Client: The target is 60S ribosomal protein L12 from Panagrolaimomorpha, part of the large ribosomal subunit: MQPKELPKIIYLRCVGGELAAPAILARKVGVHGLSPKQISADLAVATQDWKGQTVTCKLTIQNKVAKVEVVPSASNLLLKELNLSPNDLKKIKNVRQKGNLQFDQVIDVARQMRSRSMAKKLEGTVKEILGTAQHIGFTVNGQTPHDICDQINTGELKVPEE
The binder we start from is a nanobody: QVQLVESGGGLVQAGGSLRLSCAASGATLSRFTMTWFRQAPGKEREFVAAVSRTGGNTTYLPSVKGRFTISRDNAKNTVYLQMSSLKPEDTAVYYCGGIKRIGGIVTLLYYYWGQGTQVTVSS

Backbone model:
Amino acid sequence: MQPKELPKIIYLRCVGGELAAPAILARKVGVHGLSPKQISADLAVATQDWKGQTVTCKLTIQNKVAKVEVVPSASNLLLKELNLSPNDLKKIKNVRQKGNLQFDQVIDVARQMRSRSMAKKLEGTVKEILGTAQHIGFTVNGQTPHDICDQINTGELKVPEE
Amino acid sequence: QVQLVESGGGLVQAGGSLRLSCAASGATLSRFTMTWFRQAPGKEREFVAAVSRTGGNTTYLPSVKGRFTISRDNAKNTVYLQMSSLKPEDTAVYYCGGIKRIGGIVTLLYYYWGQGTQVTVSS
Repeated sequence: MQPKELPKIIYLRCVGGELAAPAILARKVGVHGLSPKQISADLAVATQDWKGQTVTCKLTIQNKVAKVEVVPSASNLLLKELNLSPNDLKKIKNVRQKGNLQFDQVIDVARQMRSRSMAKKLEGTVKEILGTAQHIGFTVNGQTPHDICDQINTGELKVPEE
Repeated sequence: QVQLVESGGGLVQAGGSLRLSCAASGATLSRFTMTWFRQAPGKEREFVAAVSRTGGNTTYLPSVKGRFTISRDNAKNTVYLQMSSLKPEDTAVYYCGGIKRIGGIVTLLYYYWGQGTQVTVSS
């Protein structure tokens, strides 16, 4: 039996649906025996649904073959919940009018982010997502994410255990 | 089994046009991001174009942008590559490919390939 090679994991930031110049990728993927040109194509194809947005891709490398996964950020997921693009946000001058999320949408994003969160409970991950929403300029149930966080802390607003 | 069958290739004079088709059986293409790649003898496979599942997003190799158009007709389970202003350097076997979504958002690239269709552009 040949010894199993343990997979290596690297993360690359890319602009969704864009074909990155191979030279940009060469240092990061060439050391693993991967073709920068082929990886650029794979990333562009994998990220078609995220066109124009900066997203992170996880490459799992084994036997000089890479499997690509798209790892959306909290901000990518929040924008998708509202069907907004980064260009849509640039058109909005007033921070308080950029978009309004329902609390259930915040919970849904938190669940998708759960495995990448350092928080011990879903509630902690929800607060992280609320922080992202605050930074972008979104409201939640018509309120600031800060106010929603306060309601969670006081118990006025309940977060499911999972 | 997923089968992709390319057609529409042939010999064409430089400056001419061709429309490649990729018909699928054994799978519903509306669940796939679809691609065209090409390979000339002695060269590595080269990405040409991709189209999102709904057709709303496309990506092109810079050397073909403005000359080639990828499109899809999900009702006919078919993907197209309209090629115009063809050049001798476009000579290659053209392959249709699809990427199936596994694991929710988009997690893995599982390429399904056809047999290819030859495009030859004479000067």
Which part of the target does it sit on?

Consultant: It sits on a surface built from a helix (target Lys37 to Ala46), nearby loops (Gly16 to Leu19, Gln48 to Lys51), a strand (Lys67 to Val70), and Gln112 and Arg116 on another helix. CDR1 and CDR2 lie mostly near Gln48, while CDR3 reaches the strand. Numbers count straight along each chain, not by an antibody scheme. Every structure and every verdict on binding here is computed; none comes from an experiment.

Client: Binder Thr59, in CDR2, hydrogen-bonds to target Gln48 and the backbone of Gly17. Leu109, in CDR3, packs against target Ala46 and Val68. Does mutating Thr59 to Ala and Leu109 to Ile strengthen binding to the target?

Consultant: No, binding is predicted to get much weaker, so the working design stays as it is. The model can't place this variant reliably, so its new contacts can't be read. Ala59 has no hydroxyl to hydrogen-bond with, which may contribute, but the two mutations aren't separated.

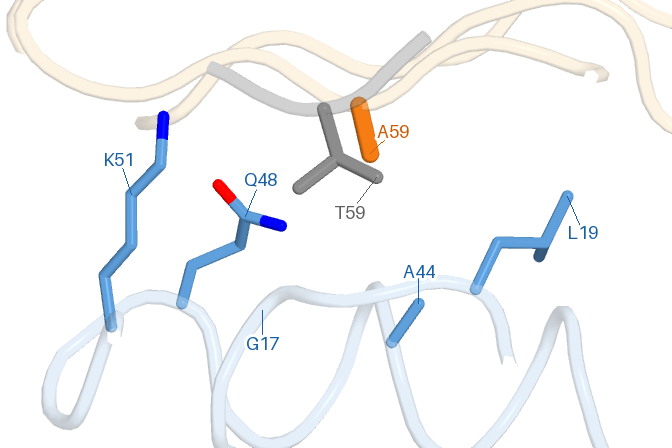
Thr59 to Ala, with the old side chain in gray, the new one in orange and target residues, including Gly17 and Gln48, in blue. These views use one predicted model apiece and draw its polar contacts as dashes; the text goes by what most predictions agree on, which may be fewer bonds.

Client: In CDR3, binder Arg101 forms a salt bridge with target Asp49 but also sits near the like-charged Lys80. Tyr111 hydrogen-bonds to target Asp42. If Arg101 became Met and Tyr111 became Leu, would you call the result a stronger or weaker binder?

Consultant: Neither; it is predicted to be comparable, and the working design is kept. Met101 only grazes target Ala46, and Leu111 holds no steady contact. Binder Thr59 gains packing on target Leu19, while Phe37 loses its packing on Ala41. The two lost polar contacts may have been worth little in this pose.

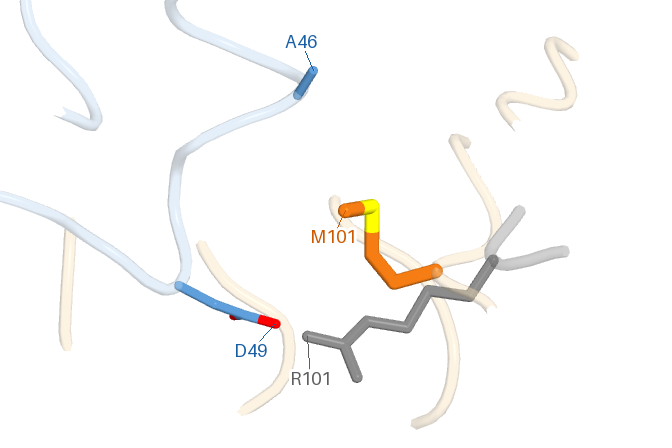
Arg101 to Met, shown near target Ala46 and Asp49.

Client: Binder Gly56, in CDR2, has no steady target contact. Ile105, in CDR3, packs against target Trp50, Pro72, Leu77 and Gln112. Does changing Gly56 to Asp and Ile105 to Gly cost us anything in binding?

Consultant: No, the variant is predicted to gain binding, and both mutations carry forward. Asp56 still touches nothing steadily, and Gly105 keeps only a backbone hydrogen bond to target Gln112. But Thr107 and Leu109 now pair backbone to backbone with target Val70 and Val68. Perhaps the small, flexible glycine lets CDR3 settle along the strand, though Asp56 may also contribute.

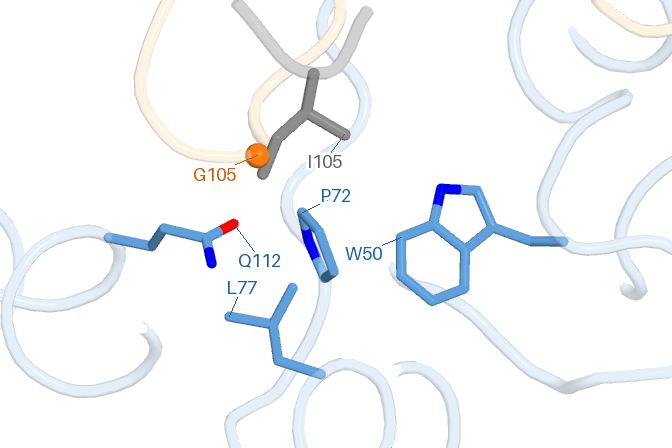
Ile105 to Gly, with target Trp50, Pro72, Leu77 and Gln112.

Client: Binder Thr107 now pairs with target Val70 and packs on it, while Leu108 packs on target Lys67 and Glu69. Does the variant with Thr107 to Ser and Leu108 to Asp strengthen binding?

Consultant: No, binding is predicted to weaken, and the working design stands. Ser107 only brushes target Lys67 and Glu69, and Asp108 holds nothing steadily. Leu109 also loses its pairing with Val68, and Tyr111 its packing on Val45. A likely factor is that small polar or charged side chains can't replace the lost hydrophobic packing.

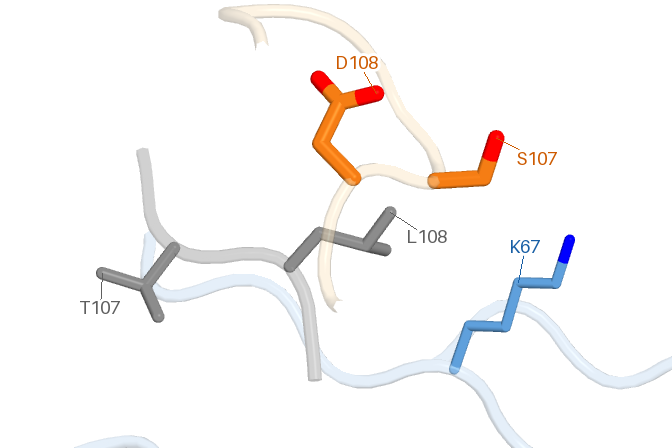
Thr107 to Ser and Leu108 to Asp, near target Lys67, with the old binder laid onto the new pose.

Client: Binder Val106 lightly touches target Glu69, Val70, Pro72 and Arg116. Tyr111 hydrogen-bonds to target Asp42 and packs on it and Val45. With Val106 to Met and Tyr111 to Ile, is the expected binder stronger or weaker?

Consultant: Weaker, by prediction, so neither mutation is kept. Met106 grazes only target Val70, and Ile111 has no steady contact. Thr107 loses both its pairing and its packing on Val70. Longer, floppier Met may fit poorly beside the strand, but the loss of Tyr111 is mixed in.

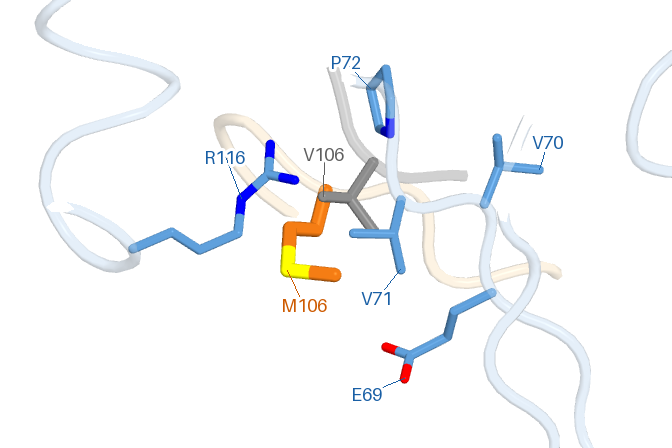
Val106 to Met, beside target Glu69, Val70, Val71, Pro72 and Arg116.

Client: Binder Ile99, in CDR3, packs on target Val45 and Ala46. Leu109 packs on target Asp42, Ala46 and Val68, and pairs with Val68 through its backbone. Do Ile99 to Thr and Leu109 to Glu cost us binding?

Consultant: Yes, some binding is predicted to be lost, and the working design is unchanged. Thr99 keeps only Val45, and Glu109 barely meets target Lys67. The strand pairing shifts by one residue, with Val106 and Leu108 replacing Thr107 and Leu109. Glu109 probably suits the greasy patch at Ala46 and Val68 poorly, though Thr99 could share the blame.

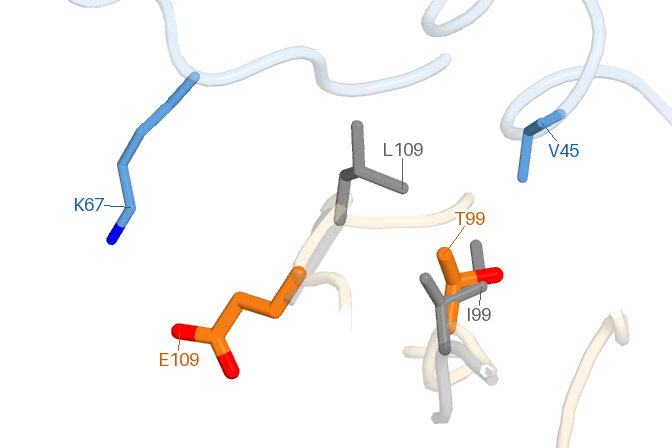
Leu109 to Glu and Ile99 to Thr, near target Val45 and Lys67, with the old binder laid onto the new pose.

Client: Leu109 has the same contacts in the working design, and binder Val51, in CDR2, only grazes target Gln48. Does combining Val51 to Tyr with Leu109 to Met strengthen binding?

Consultant: No, the prediction is much weaker binding, and the variant is dropped. Tyr51 still just grazes Gln48, but Met109 holds nothing steadily, and the pairing with both Val68 and Val70 disappears. Met is hydrophobic too, so greasiness alone seems insufficient at 109; shape may matter. Tyr51 could also be disruptive.

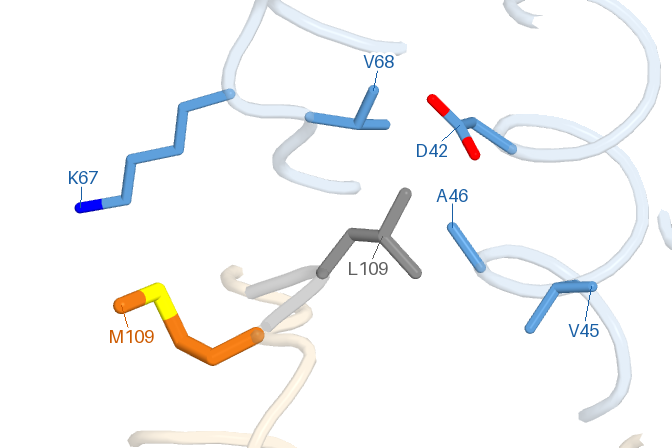
Leu109 to Met, near target Asp42, Val45, Ala46, Lys67 and Val68.

Client: In CDR2, binder Ser52 packs on target Gln48, and Thr58 makes a backbone hydrogen bond to target Lys51. If Ser52 became Glu and Thr58 became Ile, would the binder be stronger or weaker?

Consultant: Much weaker, by prediction, so the working design remains. The model finds no dependable placement, and the new contacts are unknown. One plausible problem is that Glu52 brings a bulky negative charge close to target Asp49, but Ile58 can't be ruled out.

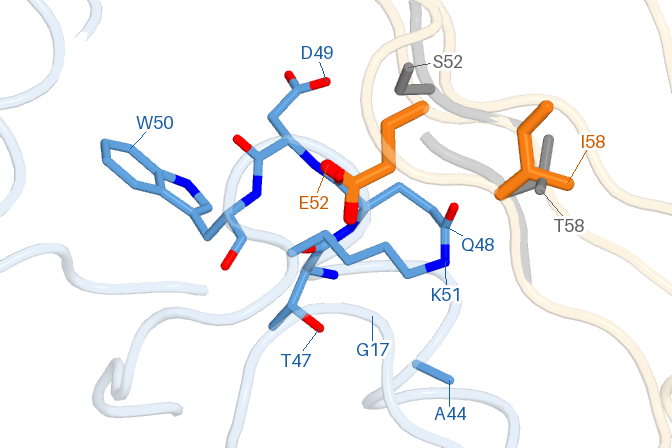
Ser52 to Glu and Thr58 to Ile, laid onto the earlier pose near target Gln48, Asp49 and Lys51.

Client: Ser52 still packs on target Gln48 in the working design, while binder Arg101 now merely grazes target Gln112. Does making Ser52 Ala and Arg101 Leu cost any binding?

Consultant: No, binding is predicted to improve, and both mutations join the working design. Ala52 keeps the packing on Gln48, and Leu101 lightly touches target Asp49. Val106 gains packing on Val71, while Thr107 loses its packing on Val70. Position 52 seems not to need a hydroxyl, but the contacts don't show which mutation helps.

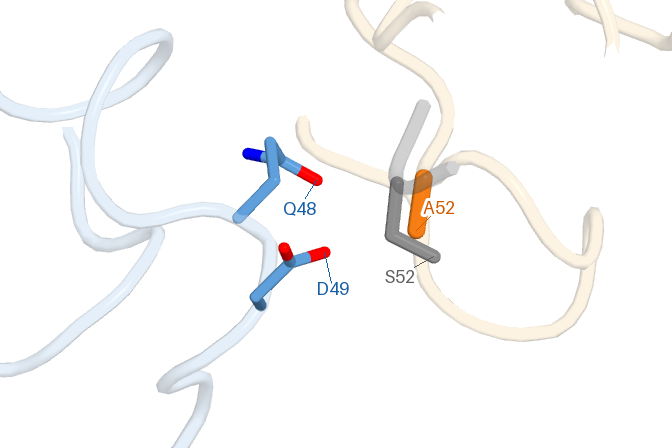
Ser52 to Ala, beside target Gln48 and Asp49.

Client: In CDR1, binder Thr33 packs on target Gln48, and Met34 has no steady contact. Does the variant with Thr33 to Val and Met34 to Ala strengthen binding?

Consultant: Yes, it is predicted to bind more strongly, and both mutations carry forward. Val33 still packs on Gln48, and Ala34 still touches nothing steadily. The gains appear in CDR2: Ala52 packs on target Asp49, and Asn57 adds a backbone hydrogen bond to Gln48. The effect looks indirect, and the contacts don't reveal its cause.

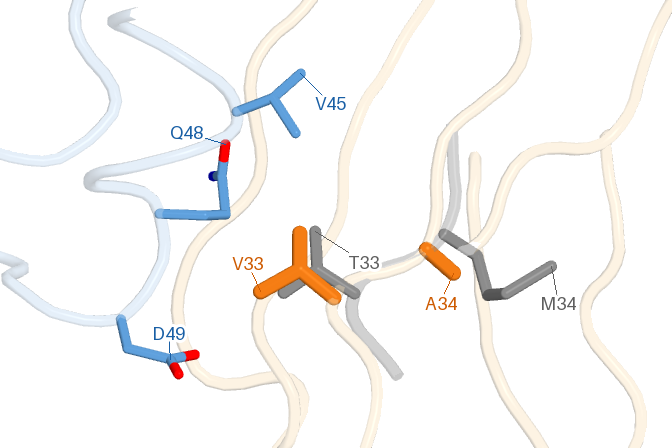
Thr33 to Val and Met34 to Ala, near target Val45, Gln48 and Asp49.

Client: Binder Thr58 now only grazes target Gln48, and Leu109 keeps its packing and its pairing with target Val68. Given Thr58 to Ser and Leu109 to Pro, should we expect a stronger or weaker binder?

Consultant: Weaker, by prediction, so the working design holds. Ser58 touches Gln48 as lightly as before. Pro109 packs on Val68 but loses the backbone pairing, along with Asp42 and Ala46. Val106 also loses its packing on Val71 and Arg116. Proline generally suits strand pairing badly, a likely part of the loss.

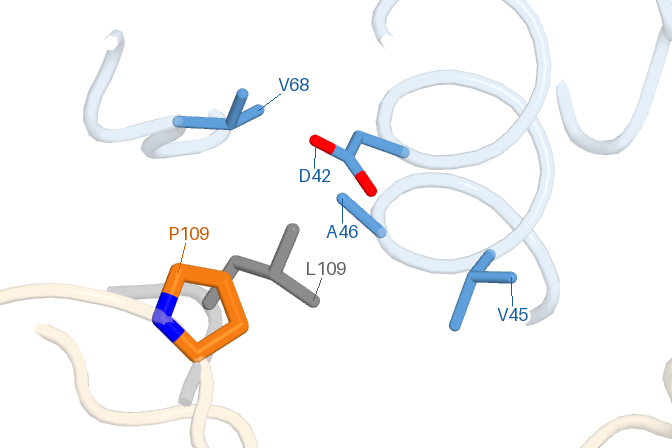
Leu109 to Pro, with target Asp42, Val45, Ala46 and Val68.

Client: Binder Arg53, in CDR2, has a salt bridge, packing and a backbone hydrogen bond, all with target Asp49. Leu109 is as before. Do Arg53 to Asp and Leu109 to His cost us binding?

Consultant: Yes, a large loss is predicted, and neither mutation is kept. No reliable pose emerges, so there are no new contacts to interpret. Asp53 would set a negative charge against negative Asp49, a probable contributor, although His109 replaces a well-packed leucine at the same time.

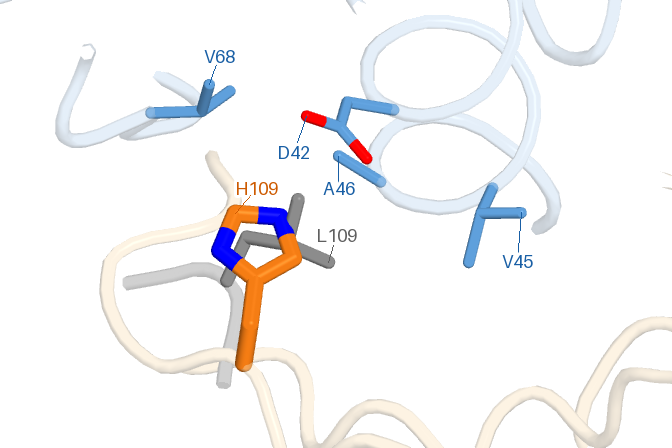
Leu109 to His, laid onto the earlier pose near target Asp42, Val45, Ala46 and Val68.

Client: Binder Ala52 packs on target Gln48 and Asp49, and Gly55, also in CDR2, has no steady contact. Does moving to Gly52 and Pro55 strengthen binding?

Consultant: No, binding is predicted to weaken, and the working design stays. Gly52 only grazes Gln48 and Asp49, and Pro55 touches nothing steadily. Arg53 loses its packing on Asp49, and Asp56 its backbone hydrogen bond to target Lys51, though Thr58 gains one there. Glycine has no side chain to pack, but rigid Pro55 may matter too.

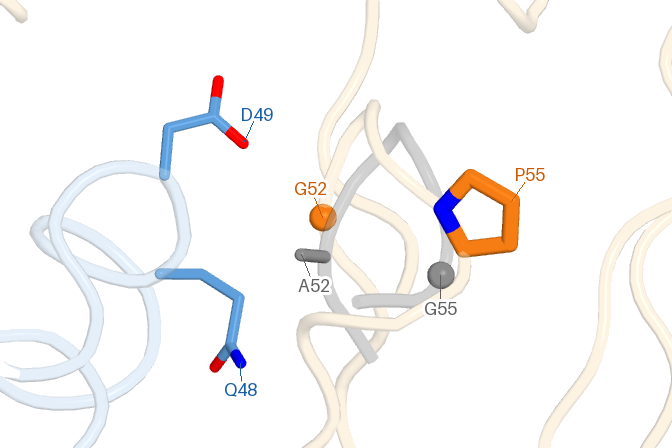
Ala52 to Gly and Gly55 to Pro, near target Gln48 and Asp49.

Client: Binder Thr35, in CDR1, lightly touches target Val45. Asn57, in CDR2, hydrogen-bonds to Gln48 and the backbone of Gly16, and packs on Lys51. Would Thr35 to Arg plus Asn57 to Ser give a stronger or weaker binder?

Consultant: Much weaker, by prediction, so both are rejected. Arg35 does gain a salt bridge with target Asp42 and packs on Val45. Ser57 keeps Gln48 and Lys51 but loses Gly16. Elsewhere, Phe37 loses Ala41, Ala50 loses Gln48, and Arg53 loses its packing on Asp49. Perhaps bulky Arg35 disturbs its neighbors more than its new salt bridge repays.

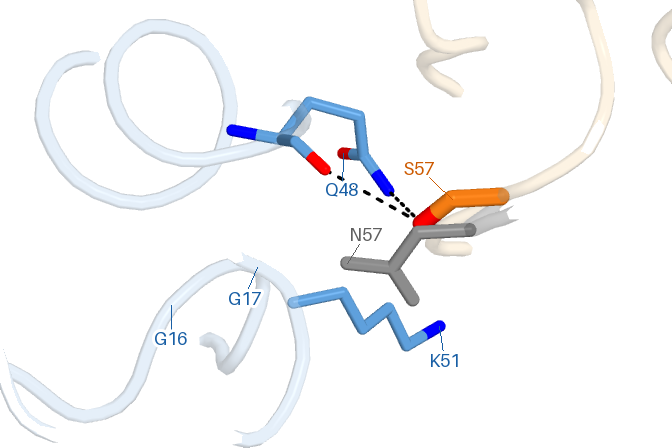
Asn57 to Ser, with target Gly16, Gly17, Gln48 and Lys51.

Client: Binder Thr59 hydrogen-bonds to Gln48 and the backbone of Gly17, which it also packs on. Val106 packs on target Glu69, Val71 and Arg116. Does changing Thr59 to Ser and Val106 to Ile cost anything?

Consultant: No cost; predicted binding holds at about the same level, so the working design is left alone. Ser59 keeps the hydrogen bonds but not the packing on Gly17. Ile106 keeps all three contacts. Both swaps are conservative, which probably explains the small effect.

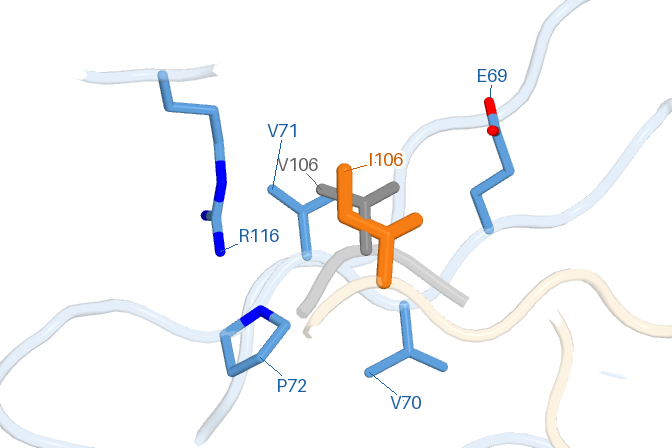
Val106 to Ile, beside target Glu69, Val70, Val71, Pro72 and Arg116.

Client: Binder Asp56 makes a backbone hydrogen bond to target Lys51, and Gly105 grazes target Val70, Pro72, Gln112 and Arg116. Does the variant with Asp56 to Thr and Gly105 to His strengthen binding?

Consultant: No, binding is predicted to fall sharply, and the working design is retained. Thr56 has no steady contact, while His105 packs on Pro72. Arg53 loses its backbone hydrogen bond to and packing on Asp49, and Ala52 also leaves Asp49. Bulky His105 may crowd the loop, but Thr56 could contribute.

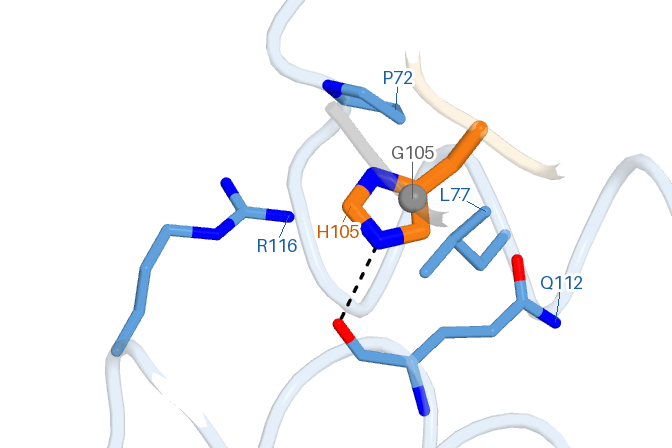
Gly105 to His, near target Pro72, Leu77, Gln112 and Arg116.

Client: So which design comes out best?

Consultant: The one carrying Thr33 to Val, Met34 to Ala, Ser52 to Ala, Gly56 to Asp, Arg101 to Leu and Ile105 to Gly. It is predicted to bind far better than the start, with a confidently modelled interface: QVQLVESGGGLVQAGGSLRLSCAASGATLSRFVATWFRQAPGKEREFVAAVARTGDNTTYLPSVKGRFTISRDNAKNTVYLQMSSLKPEDTAVYYCGGIKLIGGGVTLLYYYWGQGTQVTVSS

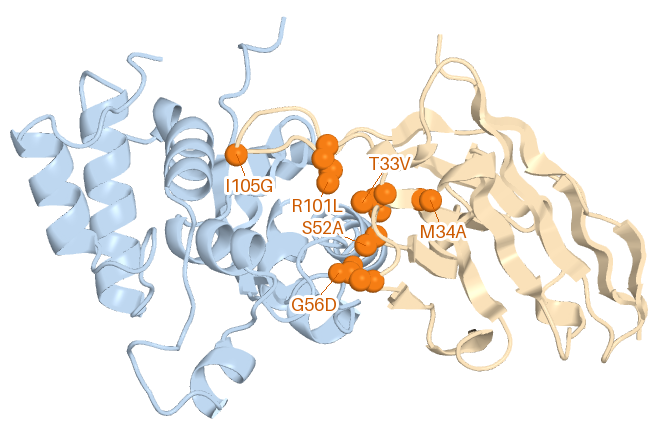
The whole final complex, with the target in pale blue, the binder in pale orange and the side chains that differ from the start as orange spheres.

Client: What does this target want from a binder?

Consultant: The predictions favor a CDR3 that pairs with the target strand at Val68 and Val70. Leucine at 109 looks central: Ile, Glu, Met, Pro and His there all came with losses, though always beside a second mutation. Favor glycine at 105, a branched hydrophobic residue such as Val or Ile at 106, and leucine at 108. Tyr111 is less clear, since replacing it was neutral in one pair and harmful in another.

In CDR2, they favor a small side chain at 52, with Ala ahead of Ser, Gly or Glu in the pairs tried. They also favor positive Arg53 facing Asp49, Asn57 near Gln48, and a hydroxyl at 59, from Thr or Ser. In the framework, Glu46 bridges to target Lys37 and Phe47 packs on Leu19, Ala41 and Val45; neither was varied, so their worth is untested.

What to avoid, on these predictions, is negative charge near Asp49, polar or charged replacements along the strand, and bulk at 35 or 105. A new salt bridge is no guarantee of a gain if neighboring contacts slip. Because the mutations came in pairs, each of these lessons remains tentative.